# Nanobody recognition of a Bacteroidales heavy-metal-associated domain

The target was a heavy-metal-associated domain-containing protein from Bacteroidales.

Target sequence: MKTVNLKVKNMKCMGCVNSIQNSLTGMNGINDVKIDLTNQTVTLTYESDNALEDVFSKLKDIGYPAEKL

Starting nanobody (VHH), numbered sequentially along the chain: QVQLQESGGGLVQAGESLRLSCAASGGTLRIYAMGWFRQAPGKEREFVASITVDGSKKYAMDFVKGRFTISRDNSKNTLYLQMNSLKPEDTAVYYCAALVPTLGGGSIWTRFYWGQGTQVTVSS

All structures and effects on binding described here come from computation, and none was measured in an experiment.

## Contacts with target K12 to M14

In step 1, L99R in the nanobody's CDR3 was predicted to impair binding severely. L99 had rested against target M14, at the start of a helix, whereas the arginine variant could not be placed on the target with confidence. A long, charged side chain was probably a poor partner for the nonpolar methionine. The starting design remained the running best.

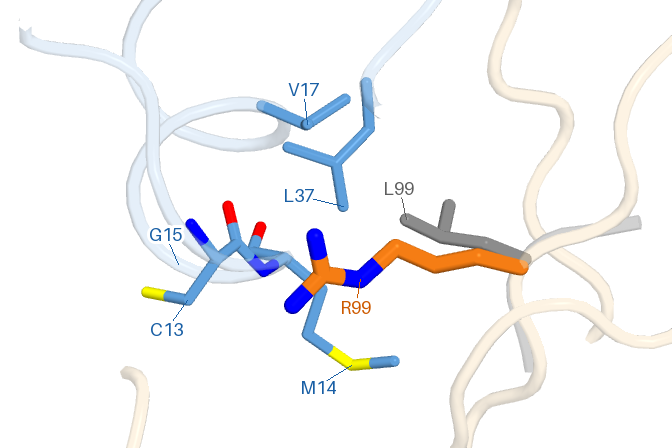
Nanobody L99R, overlaid on the earlier pose near target M14, V17 and L37, with the old side chain in gray, the new one in orange and target residues in blue. Throughout, dashed lines are the polar contacts of just the one model drawn; only those that persist from model to model count as bonds in the text.

Step 2 introduced Y59Q in CDR2 and gave a poorer predicted binder. Y59 had lain against target loop residues K12 and C13 and formed a hydrogen bond to the K12 backbone. Glutamine kept only the C13 contact, and framework residue F47 also lost touch with target M14. Although glutamine can form hydrogen bonds, it apparently lacked the reach and broad face that tyrosine offered this loop. The mutation was discarded.

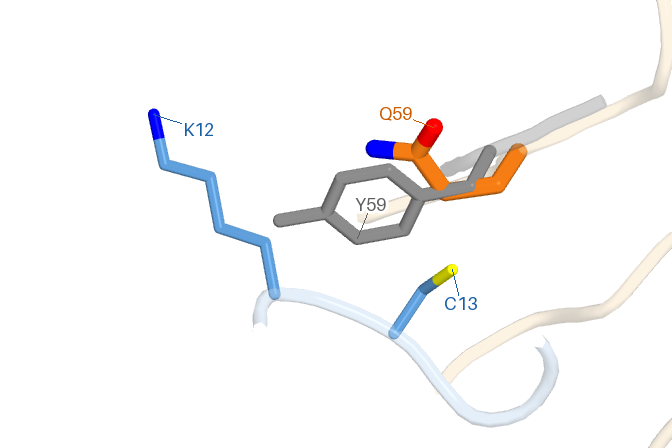
Nanobody Y59Q beside target K12 and C13.

## CDR3 along the target strand

Step 3, T110N in CDR3, outperformed the starting design in silico by a wide margin. T110 had paired backbone to backbone with target strand residue I35 and made a further hydrogen bond to that residue's backbone. Asparagine preserved the pairing but bonded instead to the backbone of target L37, just beyond the strand. Its amide extends farther than the threonine hydroxyl and may have suited the exposed backbone there. This variant became the running best.

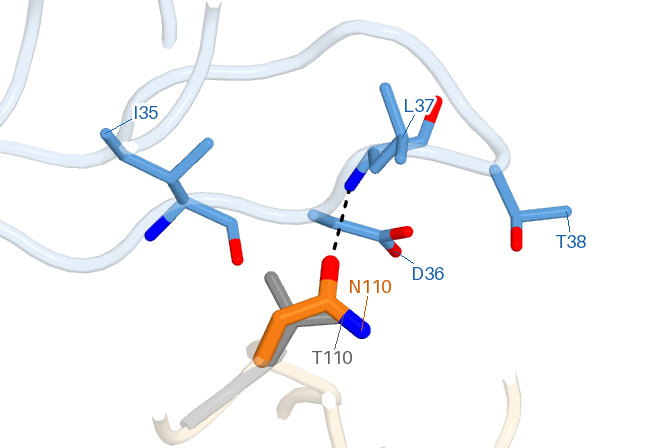
Nanobody T110N alongside target I35, D36, L37 and T38.

The combination in step 4, Y32L/Y59L/A97Y/L99V, ranked far worse and was dropped. In the running best, nanobody Y32 touched target L37, Y59 held the K12 loop, A97 grazed M14, and L99 contacted both M14 and L37. No reliable complex emerged for the variant. Leucine at 59 could not supply the tyrosine's hydrogen bond, and a large ring at 97 may have crowded the methionine, but the four effects could not be separated.

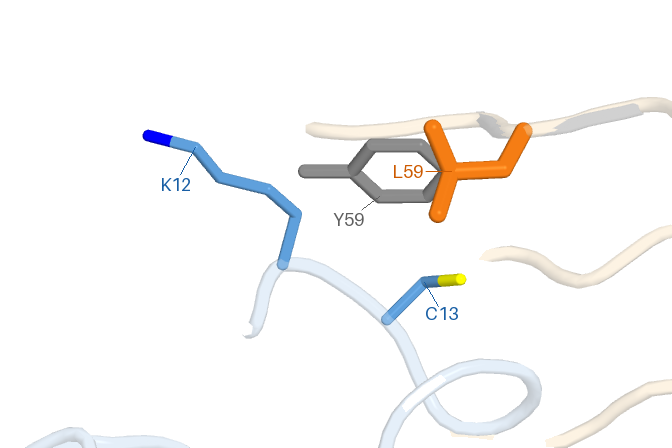
Nanobody Y59L, superimposed on the earlier pose next to target K12 and C13.

Step 5 applied Y32F/G35R/N110Y/F112R, producing a much poorer predicted binder. Nanobody F112 had covered M14, V17 and N18 on the target helix, and nanobody G35 had lain at the edge of M14. The variant's position on the target was uncertain. Two arginines beside this largely nonpolar patch were a plausible cause, although the changes at 32 and 110 could have contributed. The running best was unchanged.

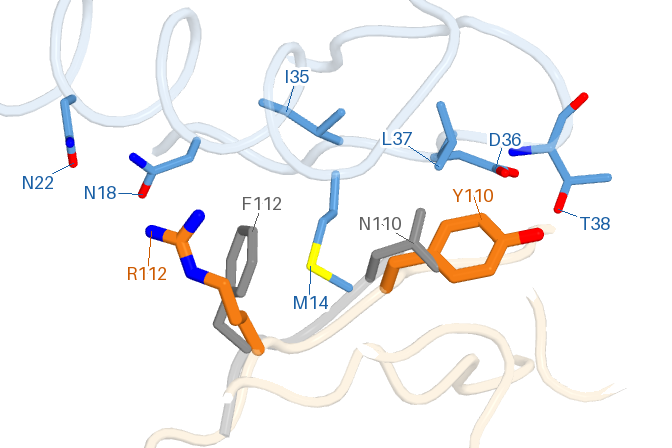
Nanobody N110Y/F112R, overlaid on the earlier pose near target M14, N18 and I35 to T38.

In step 6, Y59L/L99Q/N110D/F112I underperformed badly in silico and was set aside. These mutations altered the nanobody's contacts with the target loop, helix and strand at once, and the modelling did not settle on a dependable arrangement. Glutamine at 99 brought a polar group toward target M14. Aspartate at 110 resembled asparagine in shape but lacked its side-chain hydrogen bond donor and carried a negative charge near target D36. Either could have been costly.

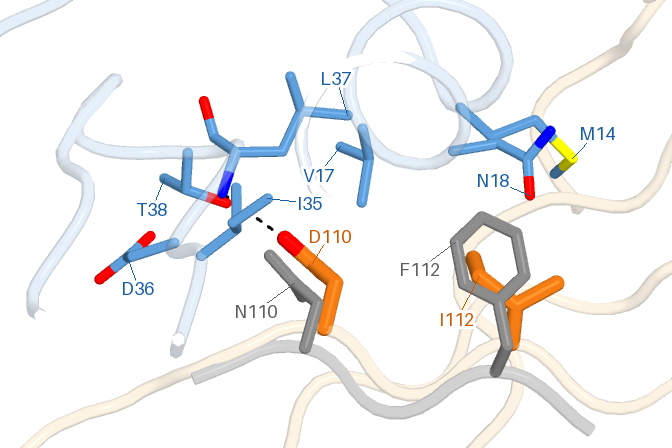
Nanobody N110D/F112I with target M14, V17, N18 and I35 to T38.

Step 7, A33E/I108T/N110Y/F112L, left predicted binding essentially unchanged. In CDR1, alanine 33 had only brushed target M14, whereas glutamate lay against C13 and M14 and hydrogen bonded to the M14 backbone. Nanobody Y110 retained the backbone pairing with target I35, spread over D36, L37 and T38, and bonded to T38 in place of the L37 backbone. L112 kept target M14 and N18 but not V17, while position 108 stayed peripheral.

Elsewhere, nanobody Y32, A97 and W114 gained contacts with target T38, M14 and N18, respectively, and L99 lost target L37. Gains and losses may have cancelled. The result showed that tyrosine at 110 and leucine at 112 could be accommodated in this combination, but none of the four mutations was carried forward from this step.

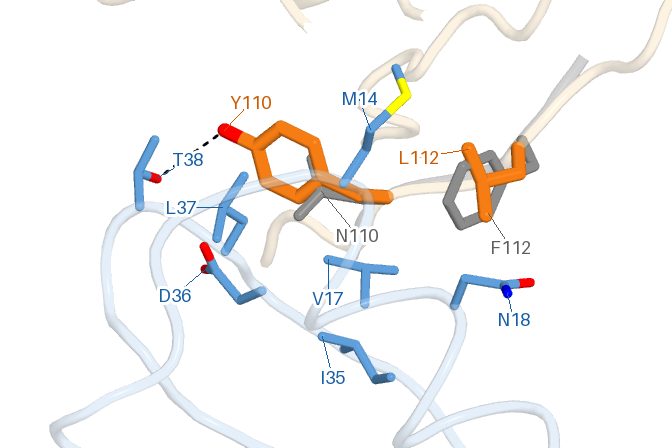
Nanobody N110Y/F112L with target M14, V17, N18 and I35 to T38.

Step 8 made the single mutation N110I, which was predicted to impair binding greatly. Asparagine's hydrogen bonds to the backbone of target I35 and L37 gave way to a model too uncertain to interpret. Isoleucine has no polar side-chain group and branches close to the main chain, and either property may have fitted poorly against the strand edge. The running best kept N110.

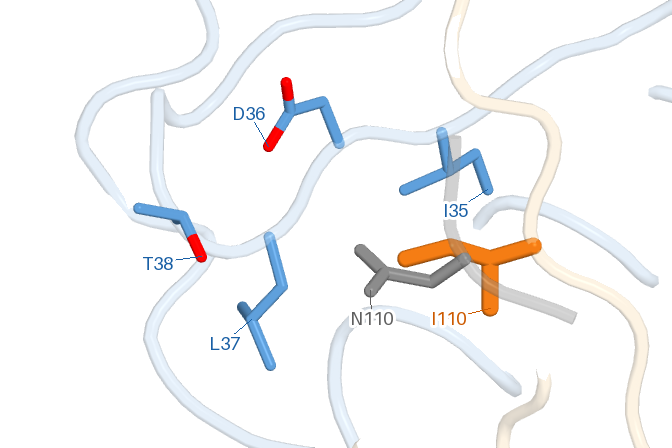
Nanobody N110I near target I35, D36, L37 and T38.

## CDR1 and the neighboring contacts

Step 9 introduced Y32I in CDR1 and yielded a better predicted binder. The tyrosine had leaned on target L37, whereas isoleucine made only a glancing contact with T38. At the same time, nanobody N110 gained a contact with target D36. The contacts of residue 32 itself did not explain the improvement, though removing the ring may have let CDR3 settle against the strand. The running best now carried Y32I/T110N.

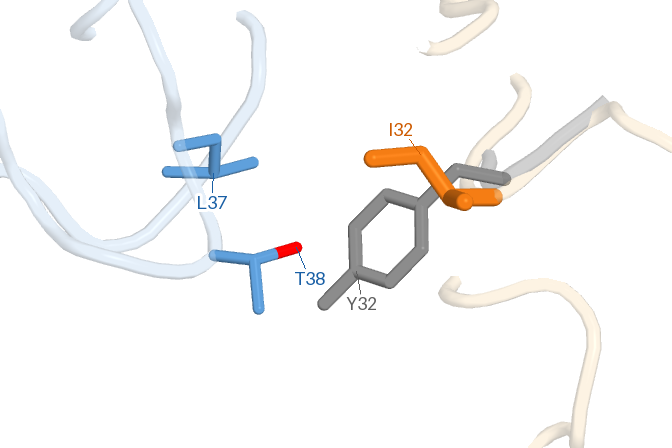
Nanobody Y32I near target L37 and T38.

With A33G/G35A/A97V/F112S, the design in step 10 ranked far worse. Nanobody A33, G35 and A97 had each bordered target M14, and F112 had covered M14, V17 and N18. No trustworthy placement was found after the changes. Serine would have removed most of the nonpolar cover at 112, while the added bulk at 35 and 97 may have narrowed the space for the methionine. No mutation could be singled out, and all were rejected.

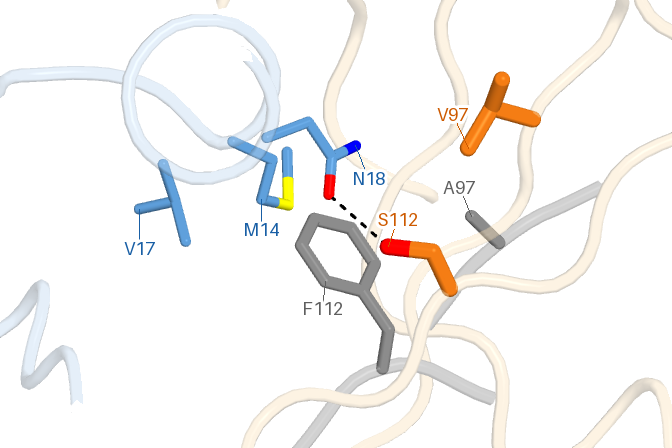
Nanobody F112S/A97V around target M14, V17 and N18.

Step 11, the reversion N110T, underperformed the running best in silico. Threonine kept the backbone pairing with target I35, hydrogen bonded to the backbones of both I35 and L37, and touched L37, but it lost asparagine's contact with D36. A bond to L37 was therefore not enough to explain the advantage of asparagine. Since threonine and isoleucine both branch at the β-carbon, side-chain shape may have mattered as well as polarity. N110 was retained.

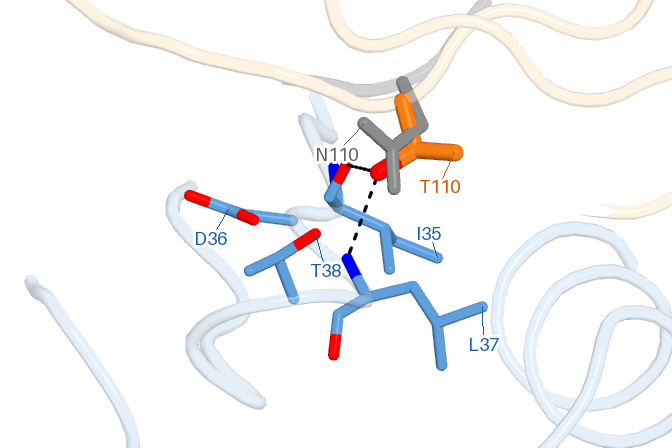
Nanobody N110T alongside target I35, D36, L37 and T38.

In step 12, A33E/P101R/L103R/W109Y was predicted to improve binding, and the variant became the running best. As in step 7, nanobody E33 contacted target C13 and M14 and bonded to the M14 backbone. This made chemical sense, because backbone NH groups at the start of a helix are often free to donate to a carboxylate. Nanobody A97 also closed in on target M14, and L99 reached V17.

In CDR3, Y109 lay against target K34 much as tryptophan had, and positions 101 and 103 had no persistent target contact before or after mutation. A33E was thus the likeliest contributor, but it was never tested alone, and its earlier appearance had brought no net gain.

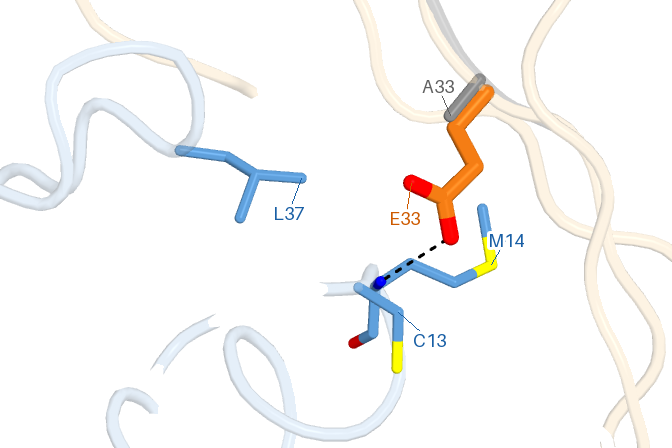
Nanobody A33E with target C13, M14 and L37.

Step 13 combined E33K/Y59D/Y109E/N110K and gave a far poorer predicted binder, which was not kept. The mutations replaced the nanobody side chains that had met the target backbone at M14, K12 and L37, as well as the ring lying against K34. The new charges might have seemed complementary to target K12, K34 and D36, yet no convincing complex formed in the models. Charge pairing apparently could not make up for the disturbed hydrogen bonds and packing.

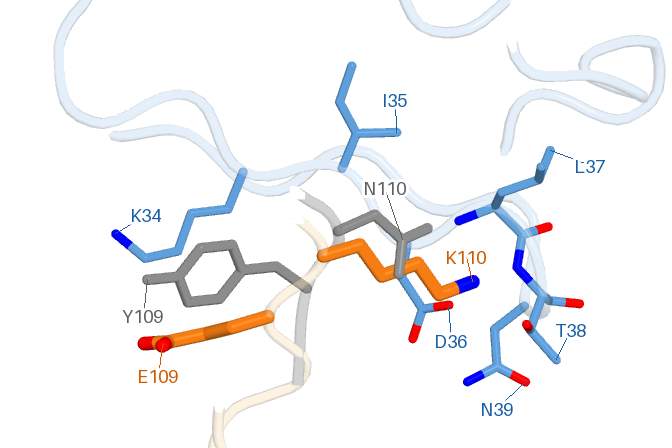
Nanobody N110K/Y109E, superimposed on the earlier pose beside target K34 to N39.

For step 14, I32L/G35H/S50R/Y59M ranked much worse than the running best and was discarded. Nanobody G35 and S50 had been small neighbors of target M14, with S50 in direct contact, while I32 had only skimmed target T38. The variant's binding mode was unresolved. Histidine and arginine may have filled the space the methionine needed, and M59 lacked the hydroxyl that tyrosine presumably offered to target K12.

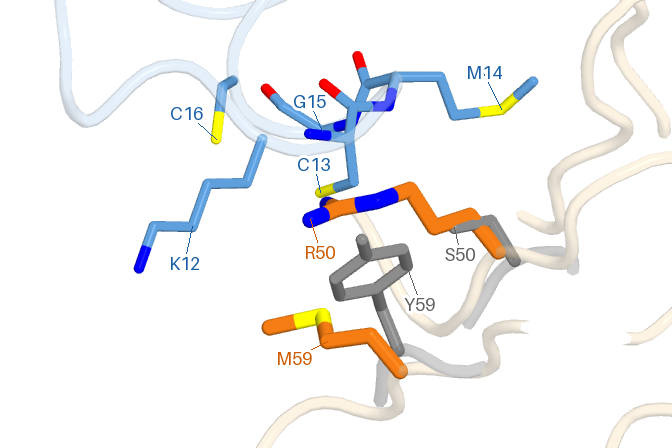
Nanobody S50R/Y59M, overlaid on the earlier pose near target K12 to C16.

## The pocket around target M14 and its rim

Step 15, L99F, was predicted to impair binding substantially. Phenylalanine retained the leucine's contacts with target M14, V17 and L37 and added I35. However, nanobody A97 lost target M14, and N110 lost target D36. The larger, rigid ring may have wedged the surfaces apart, so that its extra contact came at the expense of its neighbors. Together with step 1, this suggested that size mattered at 99 as well as nonpolar character. Leucine stayed in place.

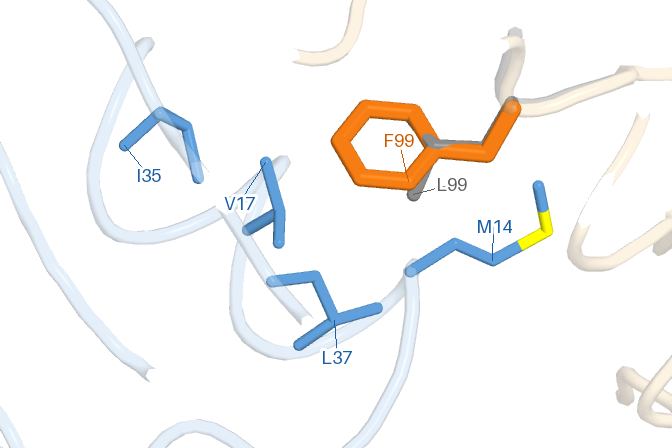
Nanobody L99F among target M14, V17, I35 and L37.

The mutations in step 16, G35P/L99S/I108T/Y109N, underperformed markedly in silico. Nanobody L99 had bridged target M14, V17 and L37, Y109 had covered K34, and G35 and I108 had lightly touched M14 and D36, respectively. The variant could not be positioned reliably. Serine and asparagine offered much less surface for packing, and proline may have distorted the nanobody's own backbone, though their separate costs were unknown. The running best stood.

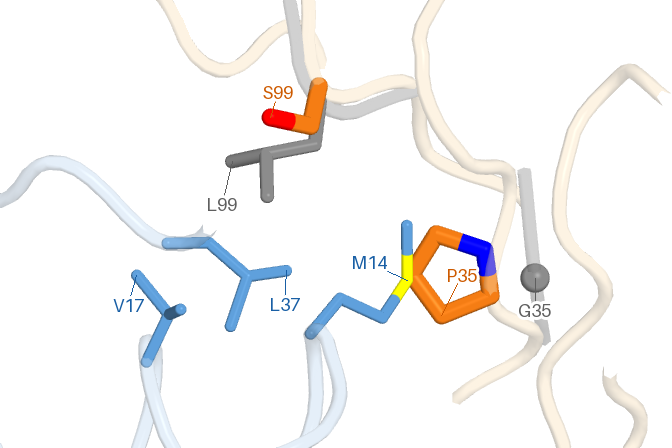
Nanobody L99S/G35P, superimposed on the earlier pose near target M14, V17 and L37.

Step 17 tested E33I/Y59F/S107R/N110Y, a much poorer predicted binder that was also rejected. Nanobody I33 touched only target M14 and F59 only C13, so the hydrogen bonds to the M14 and K12 backbones disappeared. Y110 kept the pairing with target I35 and touched L37, but exchanged the L37 backbone bond for a bond to T38 and lost D36. Position 107 shifted from a faint contact with target K34 to one with T43.

Nanobody F47 and L99 also lost target C13 and L37, respectively. Because Y110 had been tolerated in step 7, the weakened hold on the target's K12 to M14 segment was a plausible explanation, although no mutation was isolated.

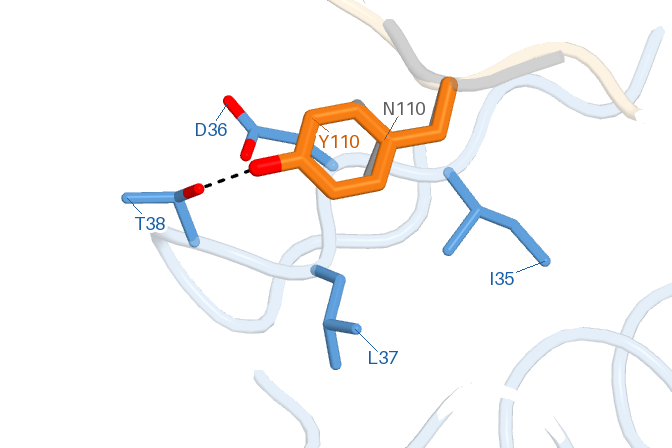
Nanobody N110Y alongside target I35, D36, L37 and T38.

In step 18, M34Q in the nanobody's CDR1 ranked about level with the running best. Methionine and glutamine each made only marginal contact with target M14. The side chain at this position probably pointed away from the interface, which would explain why its polarity had little effect. The mutation was not adopted.

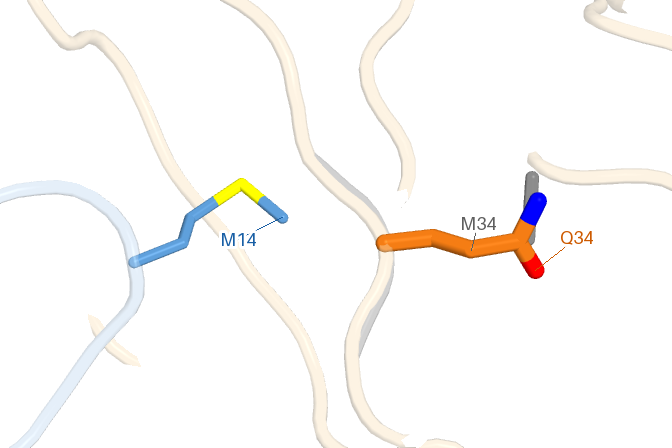
Nanobody M34Q near target M14.

## The overall interface

The best design was that of step 12, carrying Y32I/A33E/P101R/L103R/W109Y/T110N. It was a far better predicted binder than the starting nanobody, and its interface was modelled with confidence.

Final nanobody sequence: QVQLQESGGGLVQAGESLRLSCAASGGTLRIIEMGWFRQAPGKEREFVASITVDGSKKYAMDFVKGRFTISRDNSKNTLYLQMNSLKPEDTAVYYCAALVRTRGGGSIYNRFYWGQGTQVTVSS

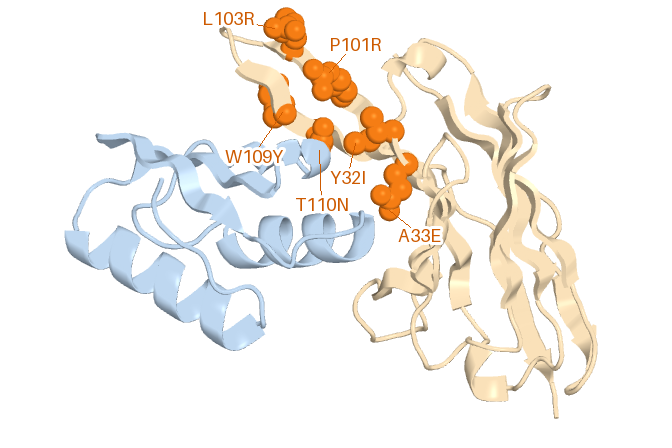
The final complex, with the target in pale blue, the nanobody in pale orange and the side chains that differ from the start as orange spheres.

The predictions favored a close-fitting, largely nonpolar pocket for target M14, formed by nanobody E33, F37, F47, S50, A97, L99 and F112. Leucine suited position 99 better than either arginine or phenylalanine. A sizeable nonpolar residue at 112 and small residues at 35, 50 and 97 also appeared preferable, although that evidence came only from combined mutations, and F37 and F47 were never varied.

Around the pocket, the models favored side chains able to reach exposed target backbone: tyrosine at 59 for K12, asparagine at 110 for L37 beside the main-chain pairing with I35 and, less certainly, glutamate at 33 for M14. Isoleucine was preferred to tyrosine at 32, and either tyrosine or tryptophan at 109 could cover target K34. The changes to avoid, by these predictions, were added bulk or positive charge in the M14 pocket, β-branched residues at 110, and loss of the hydrogen bonds to the target backbone.